Designing a minibinder against an Aeromonas HDOD domain-containing protein

The chemical problem at this site was how to cover a largely nonpolar, helical surface with a small protein. Leucine, isoleucine and alanine offer little to hydrogen-bond with, so a partner must complement their shape while accommodating the charged side chains scattered among them.

Target sequence: MGIALLPQQELIDLIESASPNLPPEHVELLAKQLQPALAPLNAAFAIVANHPILHEAFGELLYRIGAGMEGIA

Starting binder, a helical protein of 89 residues: SEEAAERLVEIGLKIILAGDDEKEVERLAKEFKEELKKVGFSEKEVEEITDDLIEVKLFMREAMIAHPGLLRVIFKELHKKVKGMKAHH

A model of the two together, with the target as the first chain:
């Protein structure tokens, strides 16, 4: 049974919160465009989640990816 | 071990942020696979995890151009989700 780390509706809510000026149809389209990246994240997490140290490492990687984006812009 | 986990995080981040340098990505992927094998994953699992990471990298490159602030927020929320799952004992 796969776990969706960020289900479609939660992704939509997040986009609306982050970009309040986007029309609803643009929010839905963007959520669909971003979903392909979520599938491999879910798949990778399903494999590593049974390993306690790697579960925490996976979370740390996600955190550092997000933090690193401010340095790339 | 914690040392292997730290190397996996460092290598994984370098892969995600490597841009268009295919030689560097290939080299880092090989290192990433070696560290996964040391942890005890099967050859199949090593390939699947590595392929999934590269797919994320490729997608993020395009999304980063268009929506960099949004990606930061998404990954922050993903981190929160993963951390929350561990706390549900």
């Amino acid at each position: 049974m796969g776990i969706a780390l960020l289900p479609q509706q939660e992704l939509i809510d997040l986009i609306e919160s982050a970009s309040p000026n986007l029309p609803p149809e643009h929010v839905e389209l963007l959520a669909k465009q971003l979903q392909p990246a979520l599938a491999p994240l879910n798949a990778a997490f399903a494999i590593v989640a049974n390993h306690p140290i790697l579960h925490e490492a996976f979370g740390e990687l996600l955190y550092r990816i997000g933090a690193g984006m401010e340095g790339i812009a | 071990s914690e040392e292997a986990a730290e190397r996996l995080v460092e290598i994984g981040l370098k892969i995600i942020l490597a841009g268009d340098d295919e030689k560097e990505v290939e080299r880092l992927a090989k290192e990433f696979k070696e560290e996964l094998k040391k942890v005890g994953f099967s050859e199949k699992e090593v390939e699947e995890i590595t392929d999934d990471l590269i797919e994320v990298k490729l997608f993020m490159r395009e999304a980063m151009i268009a929506h960099p602030g949004l990606l930061r927020v998404i990954f922050k929320e993903l981190h929160k989700k993963v951390k929350g799952m561990k706390a549900h004992h």

All structures and binding effects described here were computed, and would need experiments to confirm them. Each design added mutations to the baseline, meaning the best binder up to that point. Mutations always refer to the binder, and residues of its partner are marked as target residues.

Design 1. E45F replaced a glutamate lying against target I47, and I74V shortened an isoleucine resting on target L11 and L14. The pair was predicted to be harmful and was dropped. F45 additionally reached target H51 and L54, but V74 only grazed the surrounding leucines. Looser packing at 74 may have outweighed the new aromatic contacts.

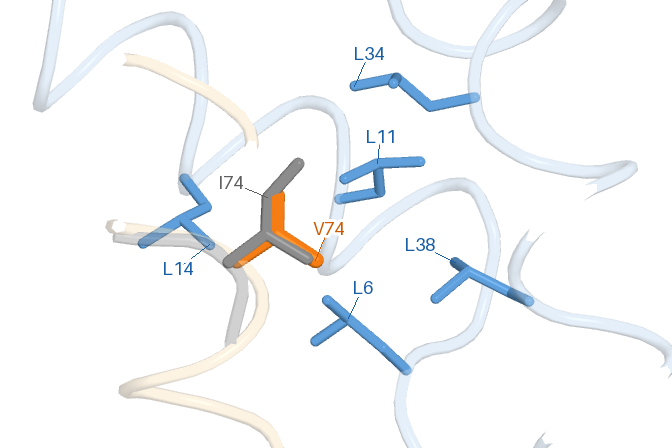
I74V near target L11, L14, L34 and L38, with the old side chain gray, the new one orange and target residues blue. Only one of the repeated predictions is pictured each time, with dashes for its possible hydrogen bonds; some don't hold up in repeat predictions, and the text doesn't count them.

Design 2. I49V, D52N, V56A and L71M were made together. I49 had touched target I47, D52 target P40 and the A44 backbone, V56 target P40 and L41, and L71 target M69. This design was expected to be a stronger binder and became the baseline. V49 and M71 kept their partners, N52 lay against target P40 and A44 without the old hydrogen bond, and A56 retained target L41. Smaller side chains may have let helix 3 settle more comfortably, though no single mutation could be credited.

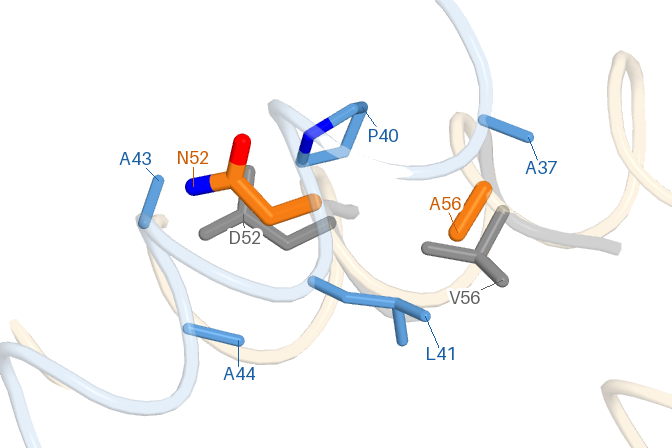
D52N and V56A beside target P40, L41 and A44.

Design 3. F75L removed a ring nestled among target L41, L62, I65, G66 and M69. H79R replaced a histidine that touched target Y63 and hydrogen-bonded to the target G59 backbone. These mutations were predicted to be harmful and were not kept. R79 exchanged the hydrogen bond for a salt bridge to target E60, while L75 held only target I65. The ion pair apparently could not compensate for an underfilled nonpolar pocket.

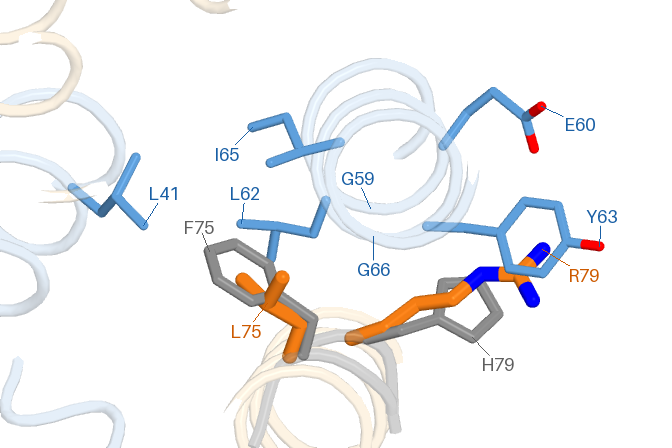
F75L and H79R among target G59, E60, L62, Y63 and I65.

Design 4. F59K replaced a phenylalanine on target P36 and A37, and A63Y enlarged an alanine that scarcely reached target L34. The combination was predicted to be helpful, and both mutations were carried forward. K59 stayed on target A37, and Y63 spread across target L30, Q33, L34 and A37. Covering this neglected patch with a ring was the likeliest source of the gain, although the tyrosine was not tested alone.

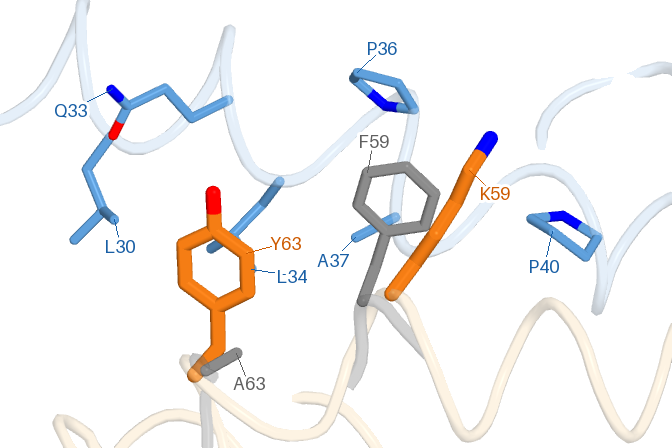
A63Y and F59K facing target L30, Q33, L34, P36 and A37.

Design 5. L13W enlarged a residue on target R64 and I65, P68I replaced a proline brushing target M69, and F75M put a flexible chain in the ring's pocket. A much weaker binder was expected, so the baseline stood. W13 added target L61 and I68 met target M69 and I72, but M75 lost target L41 and L62. Methionine probably filled the pocket poorly, and removing a proline may also have disturbed the start of helix 4.

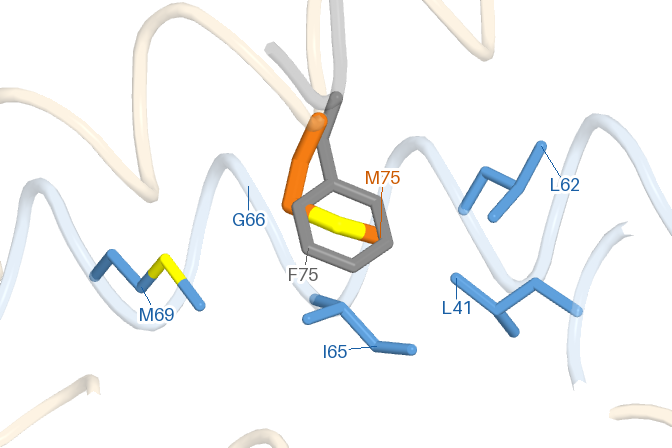
F75M with target L41, L62, I65, G66 and M69.

Design 6. L8A and A87Q changed residues in marginal contact with target L54 and H55, respectively. H79Y replaced the histidine bonded to the target G59 backbone, and K81H the lysine paired with target E10. The set was predicted to be harmful and was discarded. A8 and Q87 found no lasting partners, Y79 lost the backbone bond, and H81 touched target L5 but offered E10 a hydrogen bond instead of a salt bridge. Poorer polar pairing plausibly contributed.

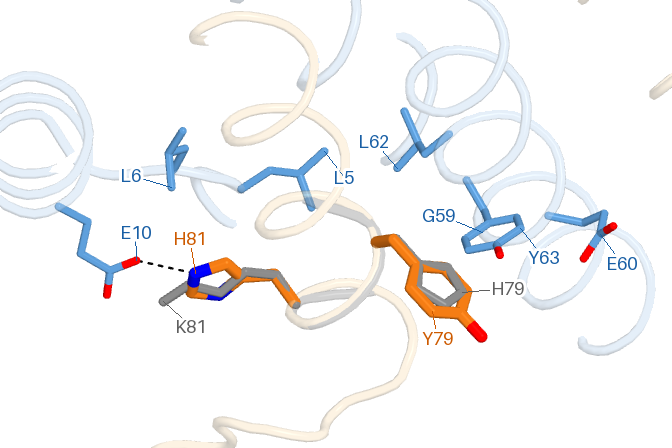
H79Y and K81H near target L5, E10, G59 and Y63.

Design 7. G12W put a large ring where glycine had just reached target L61. I16M altered a contact with target I65, and M60I one with target A37 and L41. The result was expected to be a weaker binder and was set aside. W12 reached target L41, F58 and L61, and I60 traded target A37 for L38. However, M16 and binder L13 both eased away from target I65, suggesting that the added bulk displaced existing packing.

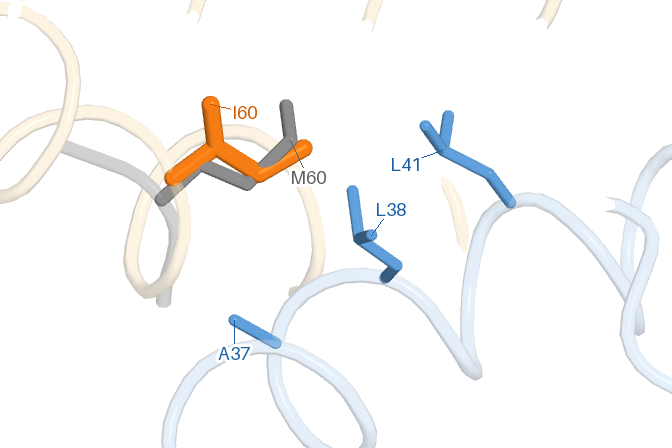
M60I beside target A37, L38 and L41.

Design 8. A5V enlarged an alanine skimming target I53 and A57. N52E changed a residue on target P40 and A44, and E55D shortened another on target P40. Together they were predicted to be helpful, giving a new baseline. V5 rested on target E56 and A57, E52 extended to target A43, and D55 kept its contact. Binder V39 also gained a backbone hydrogen bond to target H51. Several modest improvements in fit may have added up.

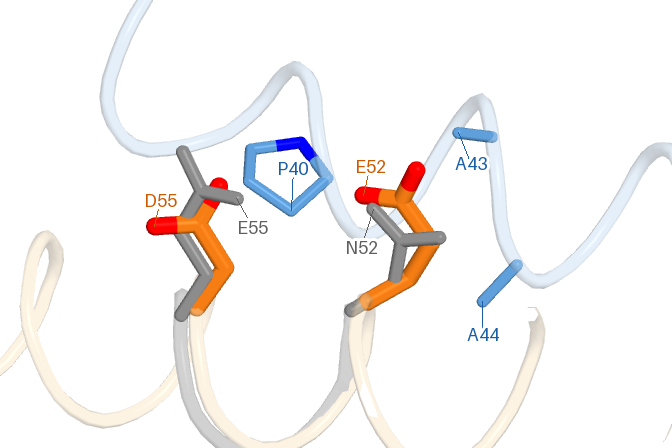
N52E and E55D along target P40, A43 and A44.

Design 9. F75L and H79R were tried on the new baseline, where F75 still occupied the pocket around target L62 and H79 still bonded to the target G59 backbone. The pair was predicted to be very harmful and was rejected. Again L75 held only target I65 and R79 paired with target E60. Binder L78 and V82 also lost target L62, so the loosening seemed to spread along helix 4.

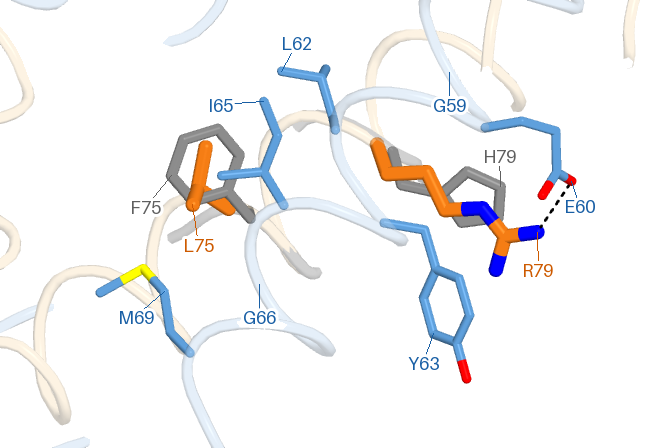
F75L and H79R with target G59, E60, L62 and I65.

Design 10. L8F enlarged a leucine on target A57, while Y63V removed the ring covering target L30, Q33, L34 and A37. This was expected to be a far weaker binder, leaving the baseline unchanged. F8 added target V48, L54 and F58, but V63 lost target L30 and A37, and binder E6 lost its salt bridge to target R64. Both the uncovered patch and a shifted helix 1 could have contributed.

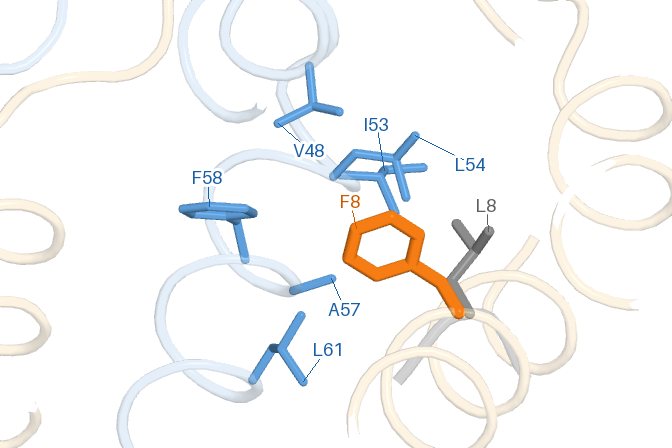
L8F among target V48, L54, A57 and F58.

Design 11. L53E and V73I changed residues that lightly touched target L61 and L14, respectively. V82I enlarged a valine enclosed by target L5, F45, F58, G59 and L62, and K86M replaced a lysine on target H55. The group was predicted to be strongly harmful and was not retained. E53 met target F58, I73 reached target A18, I82 lost target L62 while keeping its backbone bond to target H55, and M86 added target E56. Burying a carboxylate beside a phenylalanine was one plausible cost, and crowding at 82 another.

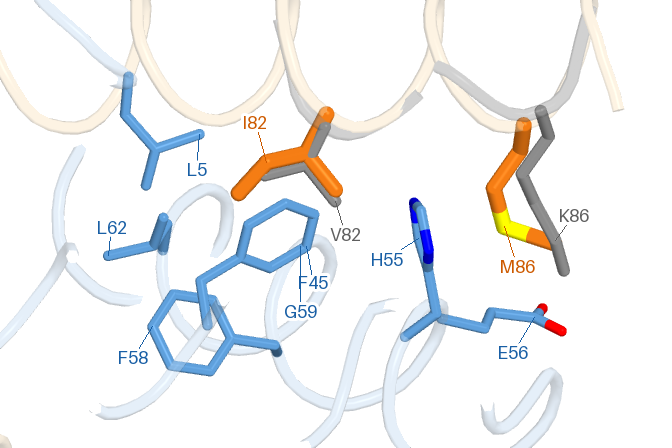
V82I and K86M near target F45, H55, E56, F58 and L62.

Design 12. D55F, A56W, K59W and H67W introduced aromatic bulk. The first three old residues had lined the target's A37, P40 and L41 patch, and H67 had touched target L30. A much weaker binder was expected, and the baseline was kept. F55 stayed on target P40, W59 on target A37, and W67 added target L22. W56 pushed toward target L62 and I65, which binder F75 already contacted, so overcrowding was a likely cause.

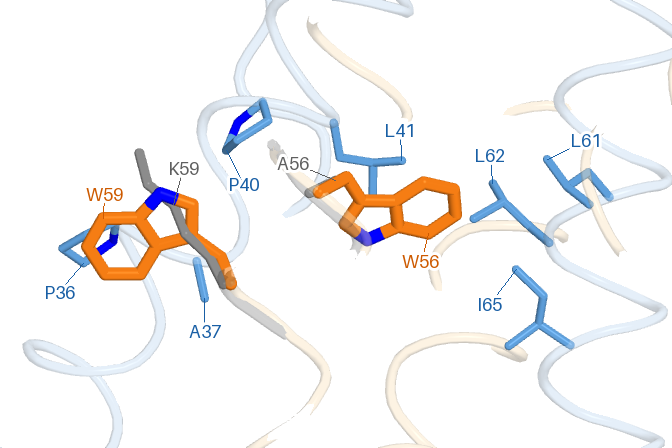
A56W and K59W with target A37, P40, L41, L62 and I65.

Design 13. F41Y added a hydroxyl to a loop residue set against target I47, V48, H51 and L54. E48D shortened a glutamate grazing target I47. Small as they were, the mutations were predicted to be very harmful and were dropped. Y41 kept only a faint contact with target I47, D48 had no persistent partner, and several helix 1 and helix 2 contacts disappeared. This mostly nonpolar site probably could not accommodate the hydroxyl.

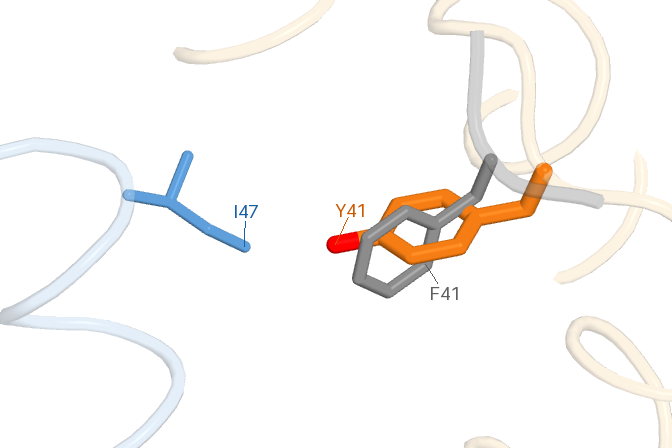
F41Y near target I47, with the old binder laid onto the new pose.

Design 14. L8S replaced the leucine on target A57, and F41Y altered the ring against target I47, V48, H51 and L54. The design was expected to be a far weaker binder and was discarded. No reliable binding arrangement emerged, so new contacts could not be assigned. The recurrence of F41Y strengthened the case against it, without clearing the serine.

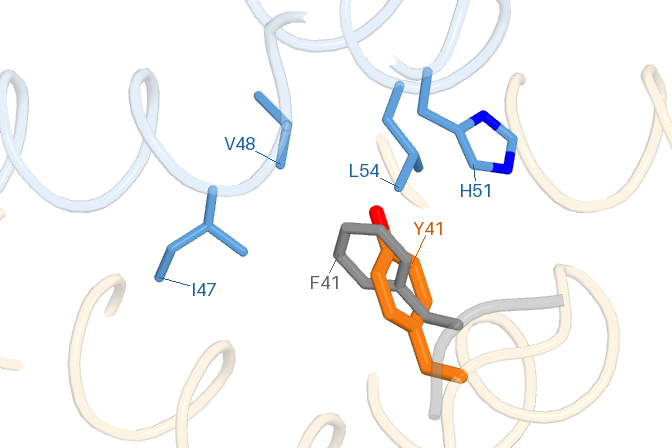
F41Y with target I47, V48, H51 and L54, the variant laid onto the earlier design's pose.

Design 15. F41Q replaced the same ring, A56S changed the alanine on target P40 and L41, and L70G removed a side chain touching target I15 and L30. These were predicted to be severely harmful, and none was kept. The binder's placement was too uncertain for contacts to be read. Each mutation sacrificed nonpolar character, and glycine may also have destabilized helix 4.

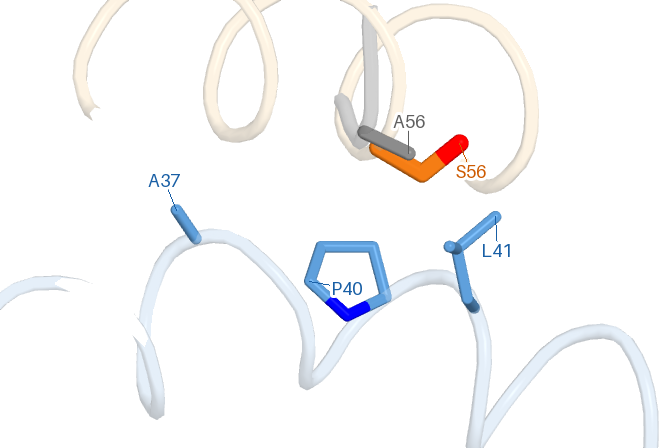
A56S beside target A37, P40 and L41, the variant laid onto the earlier design's pose.

Design 16. E52F replaced the glutamate along target P40, A43 and A44, A56W enlarged the alanine on target P40 and L41, and L70M changed the leucine on target I15 and L30. The outcome was expected to be a much weaker binder, so the baseline remained. F52 added target I47, M70 added target A18 and L34, and W56 again reached target L62 and I65. Helix 1 meanwhile lost contacts, consistent with tryptophan wedging the surfaces apart.

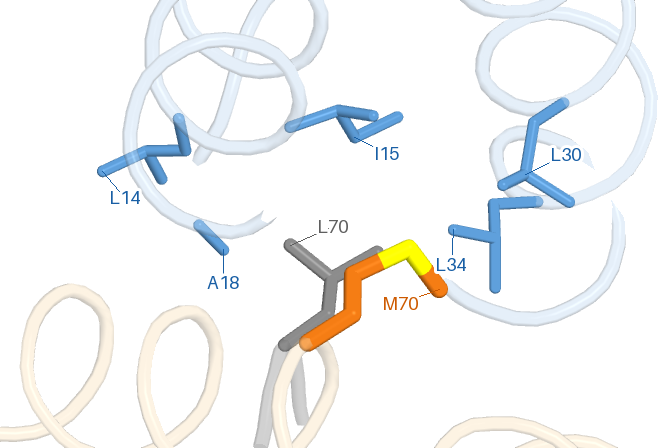
L70M among target I15, A18, L30 and L34.

Design 17. S1T and E45A changed residues in light contact with target I53 and I47, respectively. I74V shortened a side chain on target L11 and L38, and F75I replaced the ring in the pocket around target L62. The set was predicted to be highly harmful and was rejected. T1 and A45 remained marginal, V74 lost target L11, and I75 kept only target L62 and I65. Thinner packing on helix 4 was the probable cause.

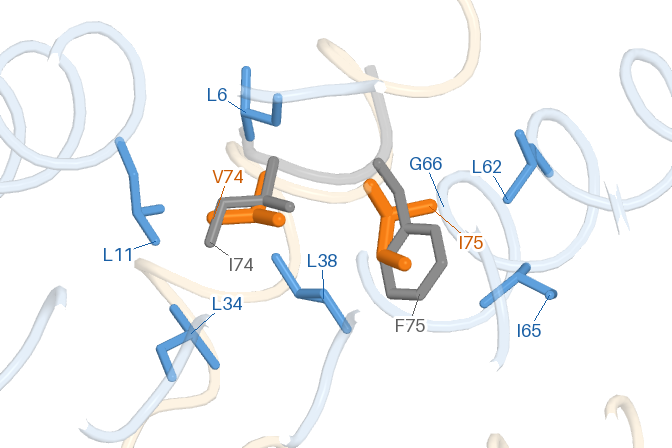
F75I and I74V with target L11, L38, L62, I65 and G66.

Design 18. E6I removed the glutamate paired with target R64, and L8F enlarged the leucine on target A57. A weaker binder was expected, and the baseline was retained. I6 found no stable partner, while F8 added target L54 and F58 as binder V5, L13 and L36 lost contacts. The ring apparently did not repay the lost salt bridge and disturbed packing.

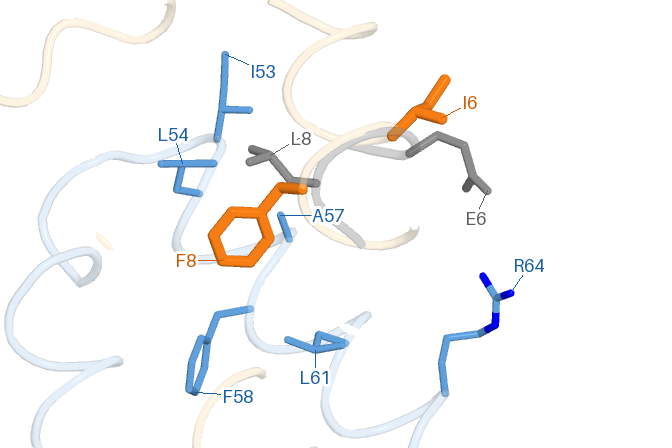
L8F and E6I near target L54, A57, F58 and R64.

The best binder overall was design 8, which carried A5V, I49V, D52E, E55D, V56A, F59K, A63Y and L71M. It was expected to be a far stronger binder than the starting protein, and its interface was modelled with confidence.

Final sequence: SEEAVERLVEIGLKIILAGDDEKEVERLAKEFKEELKKVGFSEKEVEEVTDELIDAKLKMREYMIAHPGLMRVIFKELHKKVKGMKAHH

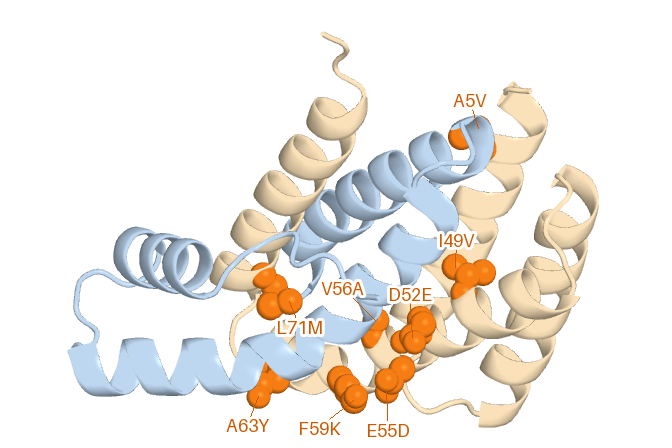
The final complex, with the target pale blue, the binder pale orange and side chains that differ from the start as orange spheres.

What the predictions favored for this target was well-placed aromatic rings supported by closely fitted smaller residues. Because mutations came in groups, each preference was an inference. Binder F75 suited the pocket formed by target L41, L62, I65, G66 and M69, and every design substituting leucine, methionine or isoleucine fared worse. F41 suited target I47, V48, H51 and L54, where tyrosine and glutamine accompanied large predicted losses. Y63 covered the patch from target L30 to A37.

Around these rings, the predictions favored a small alanine at binder position 56 and aliphatic residues at V5, L8, L70, I74 and V82. They also favored keeping the polar links from binder E6 to target R64, K81 to target E10, and H79 to the target G59 backbone. The changes to avoid were tryptophan at 56, polar groups in nonpolar sites, and trimming the packed face of helix 4. Extra contacts from a larger side chain were a poor guide to predicted binding when its neighbors lost their own.